# Fitting a helical minibinder to a Rieske domain

The target, a Rieske domain-containing protein from Pseudomonadota, poses a problem of mixed chemistry. Its loops and short helical stretches display tryptophan, methionine, leucine and proline alongside lysine and arginine. A binder has to cover an uneven hydrophobic surface while leaving those positive charges with water or a suitable partner.

Target sequence: MSRYRIGNEADFPSNQVKACQAGGHNLAVYALRDGYYATQAACPHLKAPLAKGKVLDDRLIQCPWHRARFDIRTGEVMDWANFPPGIQMLNVVRKEKALQTYPIKVEDGVLYVEIAD

Starting sequence of the 80-residue minibinder: GAEDLRTFAAYIEIIDALIDRYKRNPSDEAVAAAERFARKLERMAETSEPARDAYEILSVIVAFYKKDRKEAKAKKKKNN

This is the structural model for those sequences.
């Protein structure tokens, strides 16, 4: 388990997602009302950049391409890809997959992510 | 049918490669490659369900990449 500095709290606006790199890993970092969270940067469906998606209801990240939705805190699939209609054929061959999540610790206003290298 | 799934899967492999290309090097050339394949799929879409489905998937990605290039160029122009 390695620990990486990802920035100051001020760098992560509330209710937003931001792309970050830590130790050669690409991450999406979220500032929610109860704290900070990190997931893999790429949607497991087609690798869409989650940091370009939308944070919904202080809980969900919606993928910007095909509208898969995941619980930010747990990585659980809440809705699989459902747009556009042709996506249904791809869903036959690509099963639902949860997001990988990573712990964030805040110390003296600085965010750190813990990643098993 | 099974043939349609195999044809669709082949299109998805090409789309995956186009996605990987843009990730490695976000560029107008990478967008143009995605656009060319989208136009090929579009021409086949009236007579091919796998082509229609693949076109719908790729067209969302191409639109996203075009917006991304616009934003990158606007940001570079502002900074210079």
């Amino acid at each position: 388990m390695s620990r990486y500095r990802i920035g100051n709290e001020a760098d992560f606006p509330s209710n937003q997602v931001k792309a970050c790199q830590a130790g050669g890993h690409n991450l999406a970092v979220y500032a929610l009302r109860d704290g900070y969270y990190a997931t893999q940067a790429a949607c497991p469906h087609l690798k869409a950049p989650l940091a370009k998606g939308k944070v919904l209801d202080d809980r969900l990240i919606q993928c910007p391409w095909h509208r898969a939705r995941f619980d930010i805190r747990t990585g659980e699939v809440m809705d699989w890809a459902n747009f556009p209609p042709g996506i249904q054929m791809l869903n036959v061959v690509r099963k639902e997959k949860a997001l990988q999540t990573y712990p964030i610790k805040v110390e003296d206003g600085v965010l750190y992510v813990e990643i098993a290298d | 049918g099974a043939e349609d799934l195999r044809t669709f899967a082949a299109y998805i492999e090409i789309i995956d490669a186009l996605i990987d290309r843009y990730k490695r090097n976000p560029s107008d050339e990478a967008v143009a490659a995605a656009e060319r394949f989208a136009r090929k799929l579009e021409r086949m879409a009236e007579t091919s369900e796998p082509a229609r489905d693949a076109y719908e998937i790729l067209s969302v990605i191409v639109a996203f990449y075009k917006k991304d290039r616009k934003e990158a160029k606007a940001k570079k122009k502002k900074n210079n």

All structures and binding effects described here are computed predictions; none is measured.

The binder meets this site with helices 1 and 3. Each mutant is made from, and compared with, the best design so far, called the working design. Residues belong to the binder unless introduced as the target's.

## The contact faces of helices 1 and 3

F8W+D16I changes two residues on helix 1: F8, which rests against target M89 and L90, and D16, which forms a salt bridge with target R94. By the model's reckoning, the mutant is a far weaker binder than the starting design. It has no reliable bound position. The larger ring may crowd its neighbors, and isoleucine cannot pair with arginine, so either could be responsible.

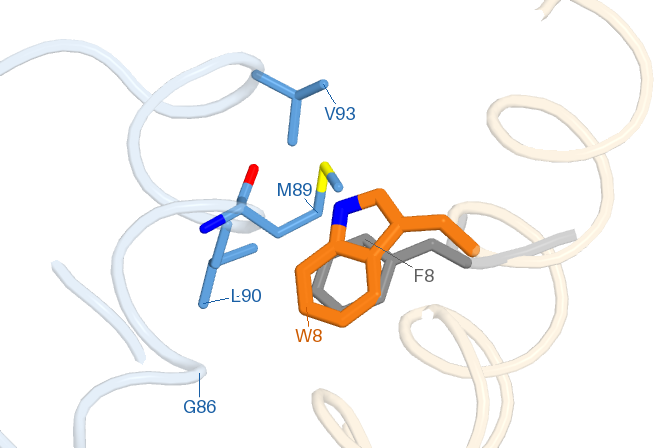
F8W overlaid on the working design's pose, with the old side chain gray, the new one orange, and target G86, M89, L90 and V93 blue. Dashes in these pictures mark polar contacts in a single prediction; the text goes by what most predictions agree on, which may be fewer bonds.

D16Q+D20A+E56F replaces three acids. D16 and D20 pair with target R94 and K47, while E56, on helix 3, touches target P84 and G86 and hydrogen-bonds to the glycine's backbone. The mutant shows greatly reduced predicted binding. Its placement is uncertain, plausibly because several polar anchors disappear together.

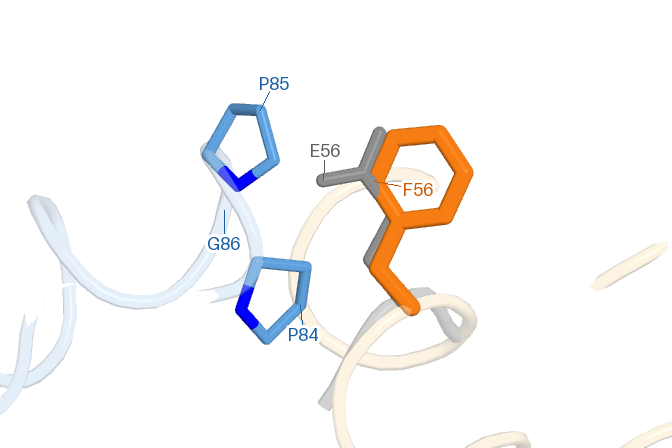
E56F overlaid on the working design's pose, near target P84, P85 and G86.

I57V shortens a helix 3 residue that nestles against target G86, I87 and L90, and whose backbone hydrogen-bonds to target H66. Incorporating it is expected to reduce affinity sharply. No dependable pose emerges. Valine is only one carbon smaller, which suggests that this spot needs to be filled closely.

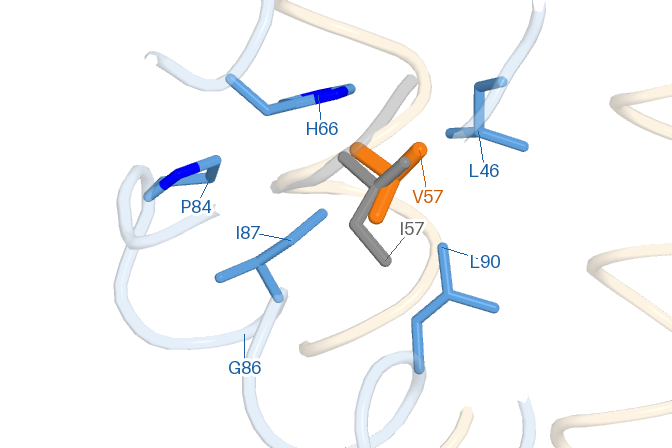
I57V overlaid on the working design's pose, among target H66, G86, I87 and L90.

In K23D+Y65L, the original lysine on helix 1 only grazes target A42, and the tyrosine on helix 3 lies against target W65. The pair is worth a look because it severely impairs modelled binding. The complex is poorly defined, leaving charge reversal and loss of aromatic packing as possible causes.

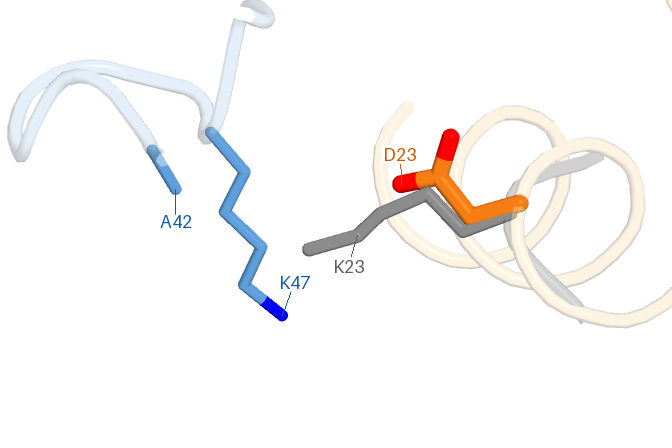
K23D overlaid on the working design's pose, near target A42 and K47.

I61F+F64L alters helix 3, where I61 contacts target W65 and H66, and F64 sits among target P49, K52, P64 and W65. The binder carrying both falls far short of the working design in predicted binding. It finds no convincing pose, so hydrophobicity alone seems insufficient when the shapes change.

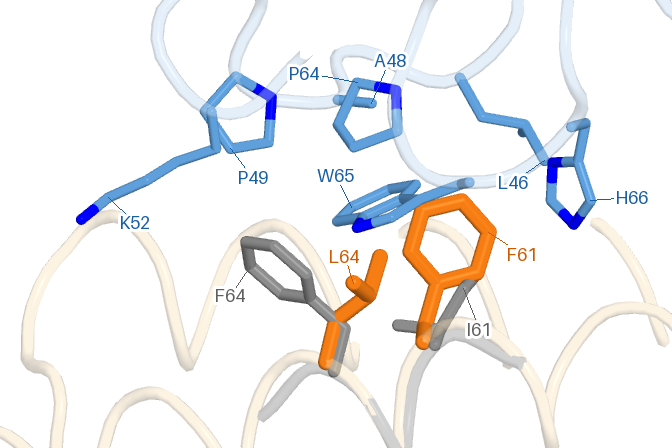
I61F and F64L overlaid on the working design's pose, beside target P49, K52, P64, W65 and H66.

## Around the target's positive charges

K23R keeps the charge of the lysine that brushes target A42. In the model, this mutant behaves as an improved binder, and it becomes the working design. R23 lies against target K47 despite their like charges. Packing by the longer side chain may outweigh the repulsion, perhaps helped by the nearby acid D20.

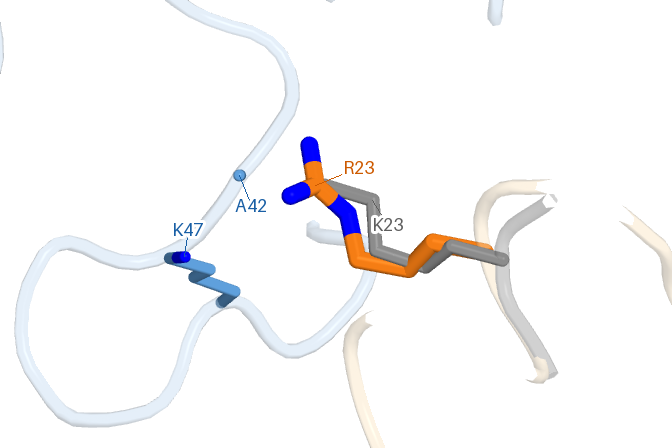
K23R with target A42 and K47.

D16L+F64Y replaces the acid paired with target R94 and adds a hydroxyl to the ring beside target P49, K52, P64 and W65. The model rates it a much weaker binder than the working design. Without a trustworthy pose, both the missing charge and an awkwardly buried hydroxyl remain plausible explanations.

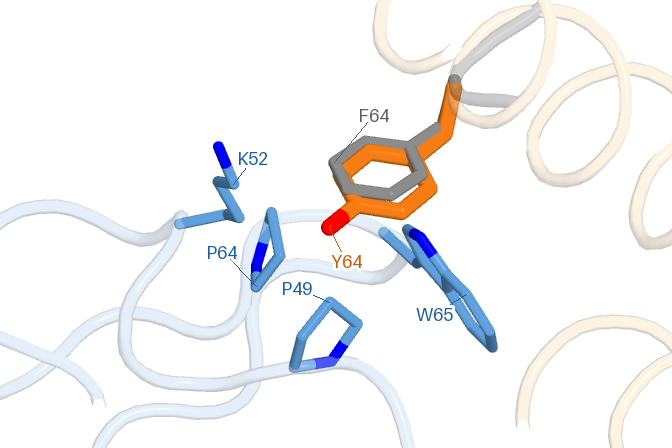
F64Y overlaid on the working design's pose, among target P49, K52, P64 and W65.

D16E+D53A lengthens the partner of target R94 and trims a helix 3 aspartate that touches target G86 and M89. The mutant shows improved computed binding, and both replacements are carried forward. E16 retains the salt bridge and reaches target L46, which I19 stops touching, while A53 keeps the aspartate's neighbors. The gain could reflect longer reach, removal of a charge from a nonpolar patch, or both.

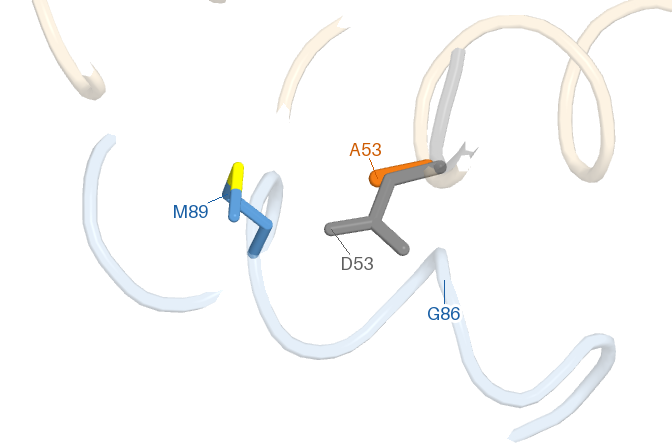
D53A with target G86 and M89.

E13D shortens a helix 1 acid that has no lasting contact with the target. Incorporating it is predicted to leave affinity about the same, so E13 stays. D13 also makes no consistent contact, which probably explains the indifference.

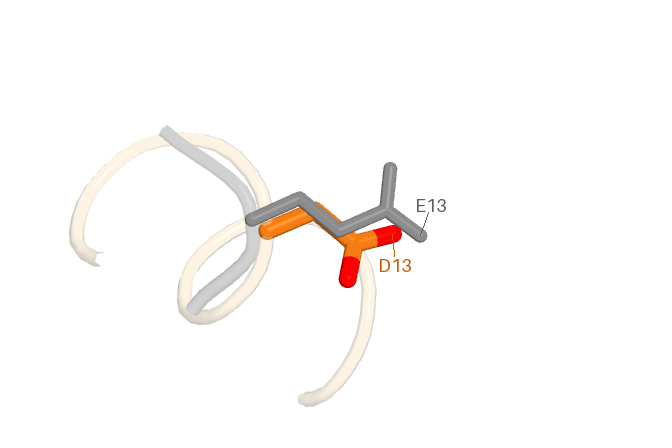
E13D, with no target residue close enough to draw.

R23M+S59K+V60I changes the arginine against target K47 and two helix 3 residues: S59, which lacks a regular partner, and V60, which meets target W65, H66, F83 and P84. This combination is instructive because it impairs predicted binding. M23 still touches the lysine and K59 stays free, but I60 loses target H66. Elsewhere, A53 parts from target M89, and target G86 loses its hydrogen bond with E56 and its packing with I57. Extra bulk at position 60 may be nudging helix 3 away.

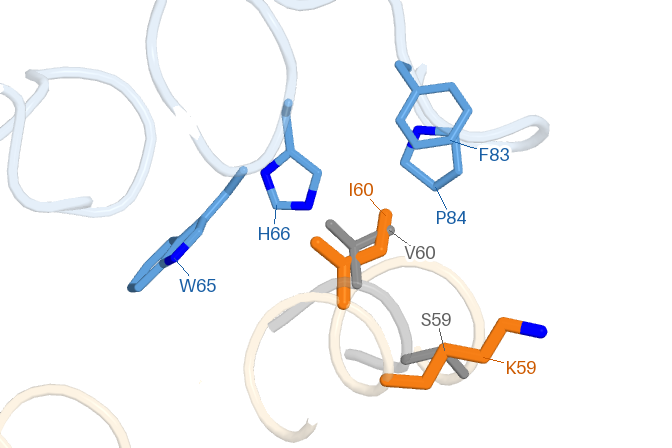
V60I and S59K with target W65, H66, F83 and P84.

E16D+K40E shortens the glutamate touching target L46 and R94 and reverses a helix 2 charge outside the interface. The resulting binder is predicted to underperform the working design by a wide margin. Its pose is unresolved, and contacts do not explain the size of the drop, since aspartate reaches target R94 in the starting design.

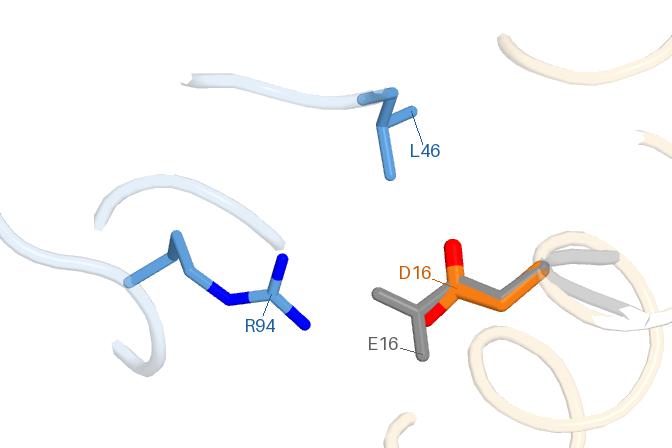
E16D overlaid on the working design's pose, near target L46 and R94.

E16R+I61L reverses the charge facing target R94 and moves a branch point in the side chain against target W65 and H66. Computationally, the mutant behaves as a severely compromised binder. It cannot be placed with confidence. Repulsion between arginines is a likely contributor, though leucine may also fit poorly.

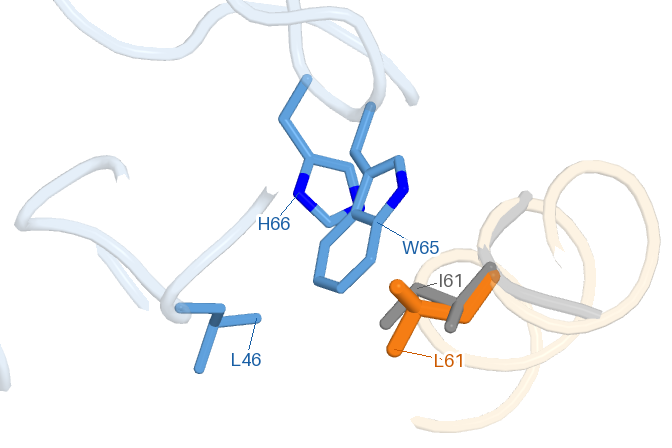
I61L overlaid on the working design's pose, near target L46, W65 and H66.

## The methionine patch and the interface edges

L5F+D68N alters opposite edges: L5 on helix 1 now touches target V92, and D68 on helix 3 skims target K52. By the model's reckoning, this is a weaker binder than the working design. Yet F5 contacts target M89, V92 and V93, and N68 still skims the lysine. Wider contact does not guarantee a gain; the ring may fit awkwardly, or the lost negative charge may matter.

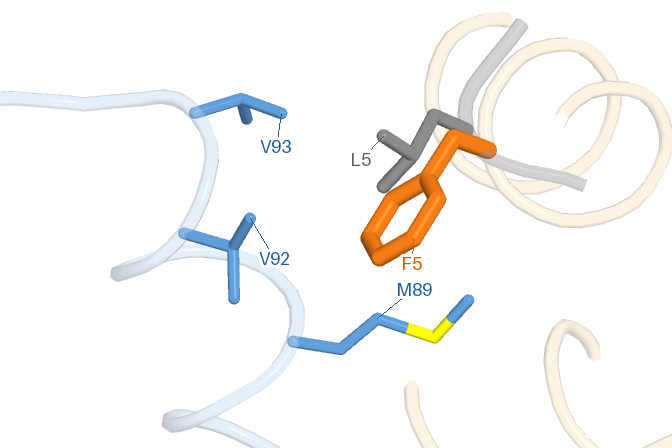
L5F with target M89, V92 and V93.

L5M+M44R replaces the same leucine beside target V92, along with a helix 2 methionine that has no steady partner on the target. The mutant shows improved predicted binding and becomes the working design. M5 settles against target M89, while R44 remains outside the interface. A flexible, unbranched chain may suit this patch, although the two replacements are not tested separately.

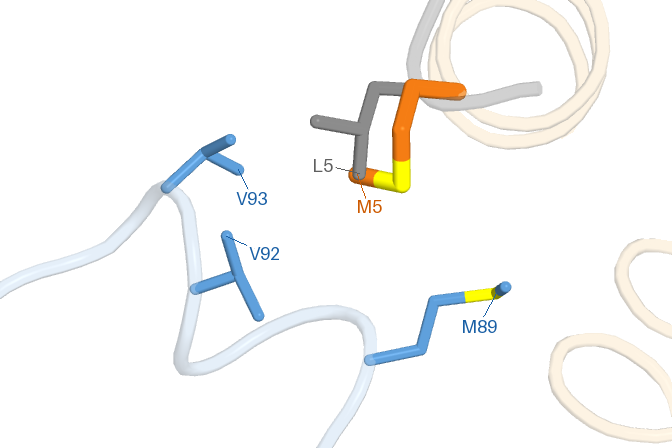
L5M with target M89, V92 and V93.

A53D+V60I+D68E restores the acid beside target G86 and M89, enlarges the valine against target W65, F83 and P84, and extends the aspartate near target K52. Incorporating these is expected to reduce affinity. All three keep their contacts and M5 gains target V93, so the contacts offer no clear explanation. Partly burying an acid or crowding position 60 could be costly.

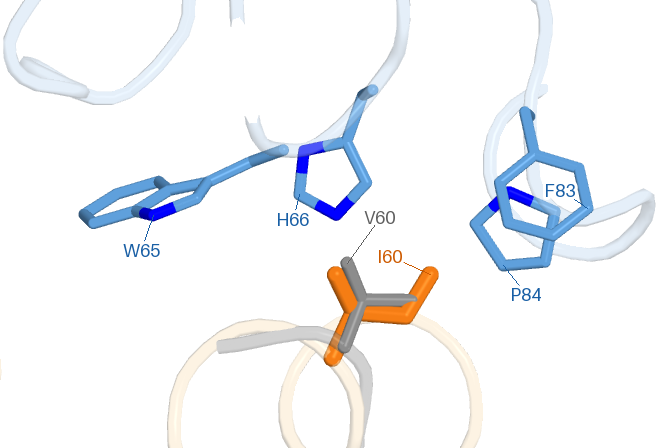
V60I with target W65, H66, F83 and P84.

A9L+E46R+E49R makes a replacement in each helix. A9 and E46 have no persistent target contacts, and E49 only brushes target M89. The trio deserves attention because it improves modelled binding, and all three are kept. L9 lightly touches target L90 and V93, while neither arginine engages the target steadily. Leucine may extend the hydrophobic face, but such faint contacts leave the gain largely unexplained.

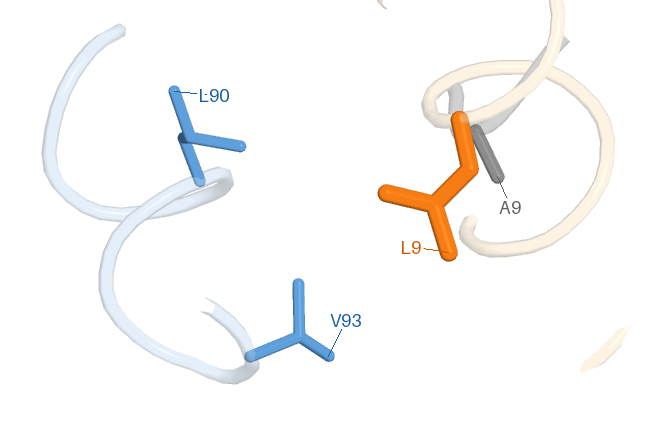
A9L with target L90 and V93.

## The hydrophobic center

F8I+V60L changes the ring against target M89 and L90 and the valine against target W65, H66, F83 and P84. This binder underperforms the working design in predicted binding. I8 retains only target M89, L60 retains only target F83 and P84, and I57 loses target G86. The new shapes seem to cover the surface less completely.

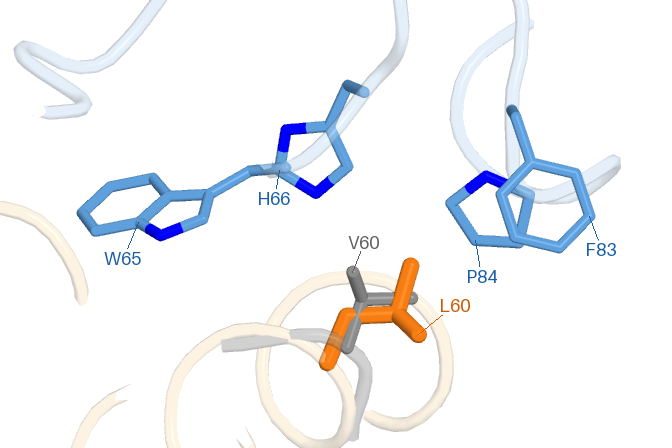
V60L with target W65, H66, F83 and P84.

F8Q+I61N puts amides where F8 meets target M89 and L90 and where I61 meets target W65 and H66. In the model, it behaves as a greatly weakened binder. Q8 keeps only target M89, and N61 scarcely reaches target W65. M5 also loses target M89, and the I57 backbone loses its hydrogen bond to target H66. The amides probably gain too little here to repay the cost of shedding water.

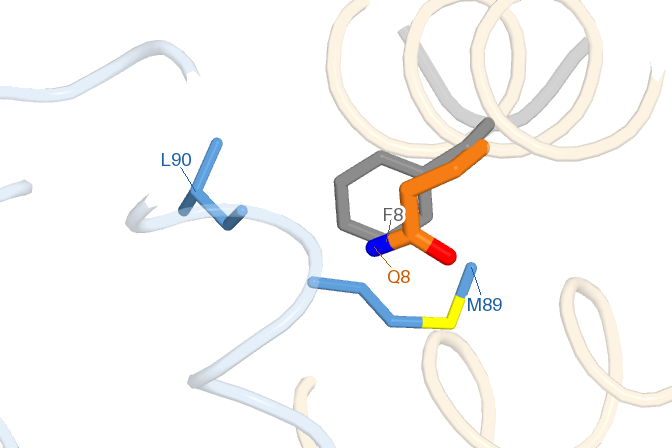
F8Q with target M89 and L90.

F8L+I19T+Y65W changes F8, against target M89 and L90; I19 on helix 1, currently against target L46 and W65; and Y65, also against target W65. The model judges it a weaker binder than the working design. L8 and the binder's new tryptophan keep those partners, but T19 loses target L46 and R23 loses target K47. M5, P50 and I57 gain target V93, M89 and L90, respectively. The binder may be shifting toward that patch at the expense of its other contacts.

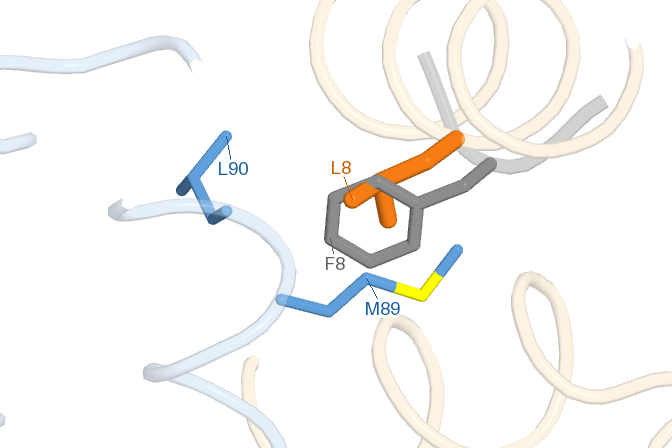
F8L with target M89 and L90.

## The whole interface

The best design overall carries L5M+A9L+D16E+K23R+M44R+E46R+E49R+D53A. It is predicted to bind far better than the starting design, with a confidently modelled interface that includes a salt bridge from D68 to target K52.

Final sequence: GAEDMRTFLAYIEIIEALIDRYRRNPSDEAVAAAERFARKLERRARTSRPARAAYEILSVIVAFYKKDRKEAKAKKKKNN

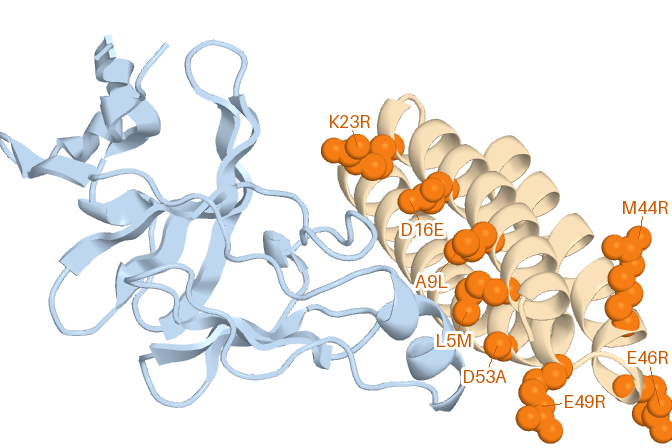
The final complex, with the target pale blue, the binder pale orange, and side chains that differ from the start as orange spheres.

The predictions favor a closely fitted hydrophobic face. On helix 3, that means I57 against target G86 and I87, compact V60 and branched I61 against target W65 and H66, and aromatic F64 and Y65 around the same tryptophan. Helix 1 contributes flexible M5, aromatic F8 and aliphatic I12 around target M89 and L90, plus I19 against target L46 and W65.

Around this face, the favored design places acids at 16, 20 and 68 opposite target R94, K47 and K52. It also has E56 to hydrogen-bond to the backbone of target G86, arginine at 23, and a small, neutral residue at 53.

The predictions argue against shortening I57, removing or reversing the charge at 16, enlarging V60, and making the central hydrophobic residues polar or differently shaped. Of these preferences, only isoleucine at 57 and arginine at 23 rest on single replacements; the others are inferred from combined changes and modelled contacts.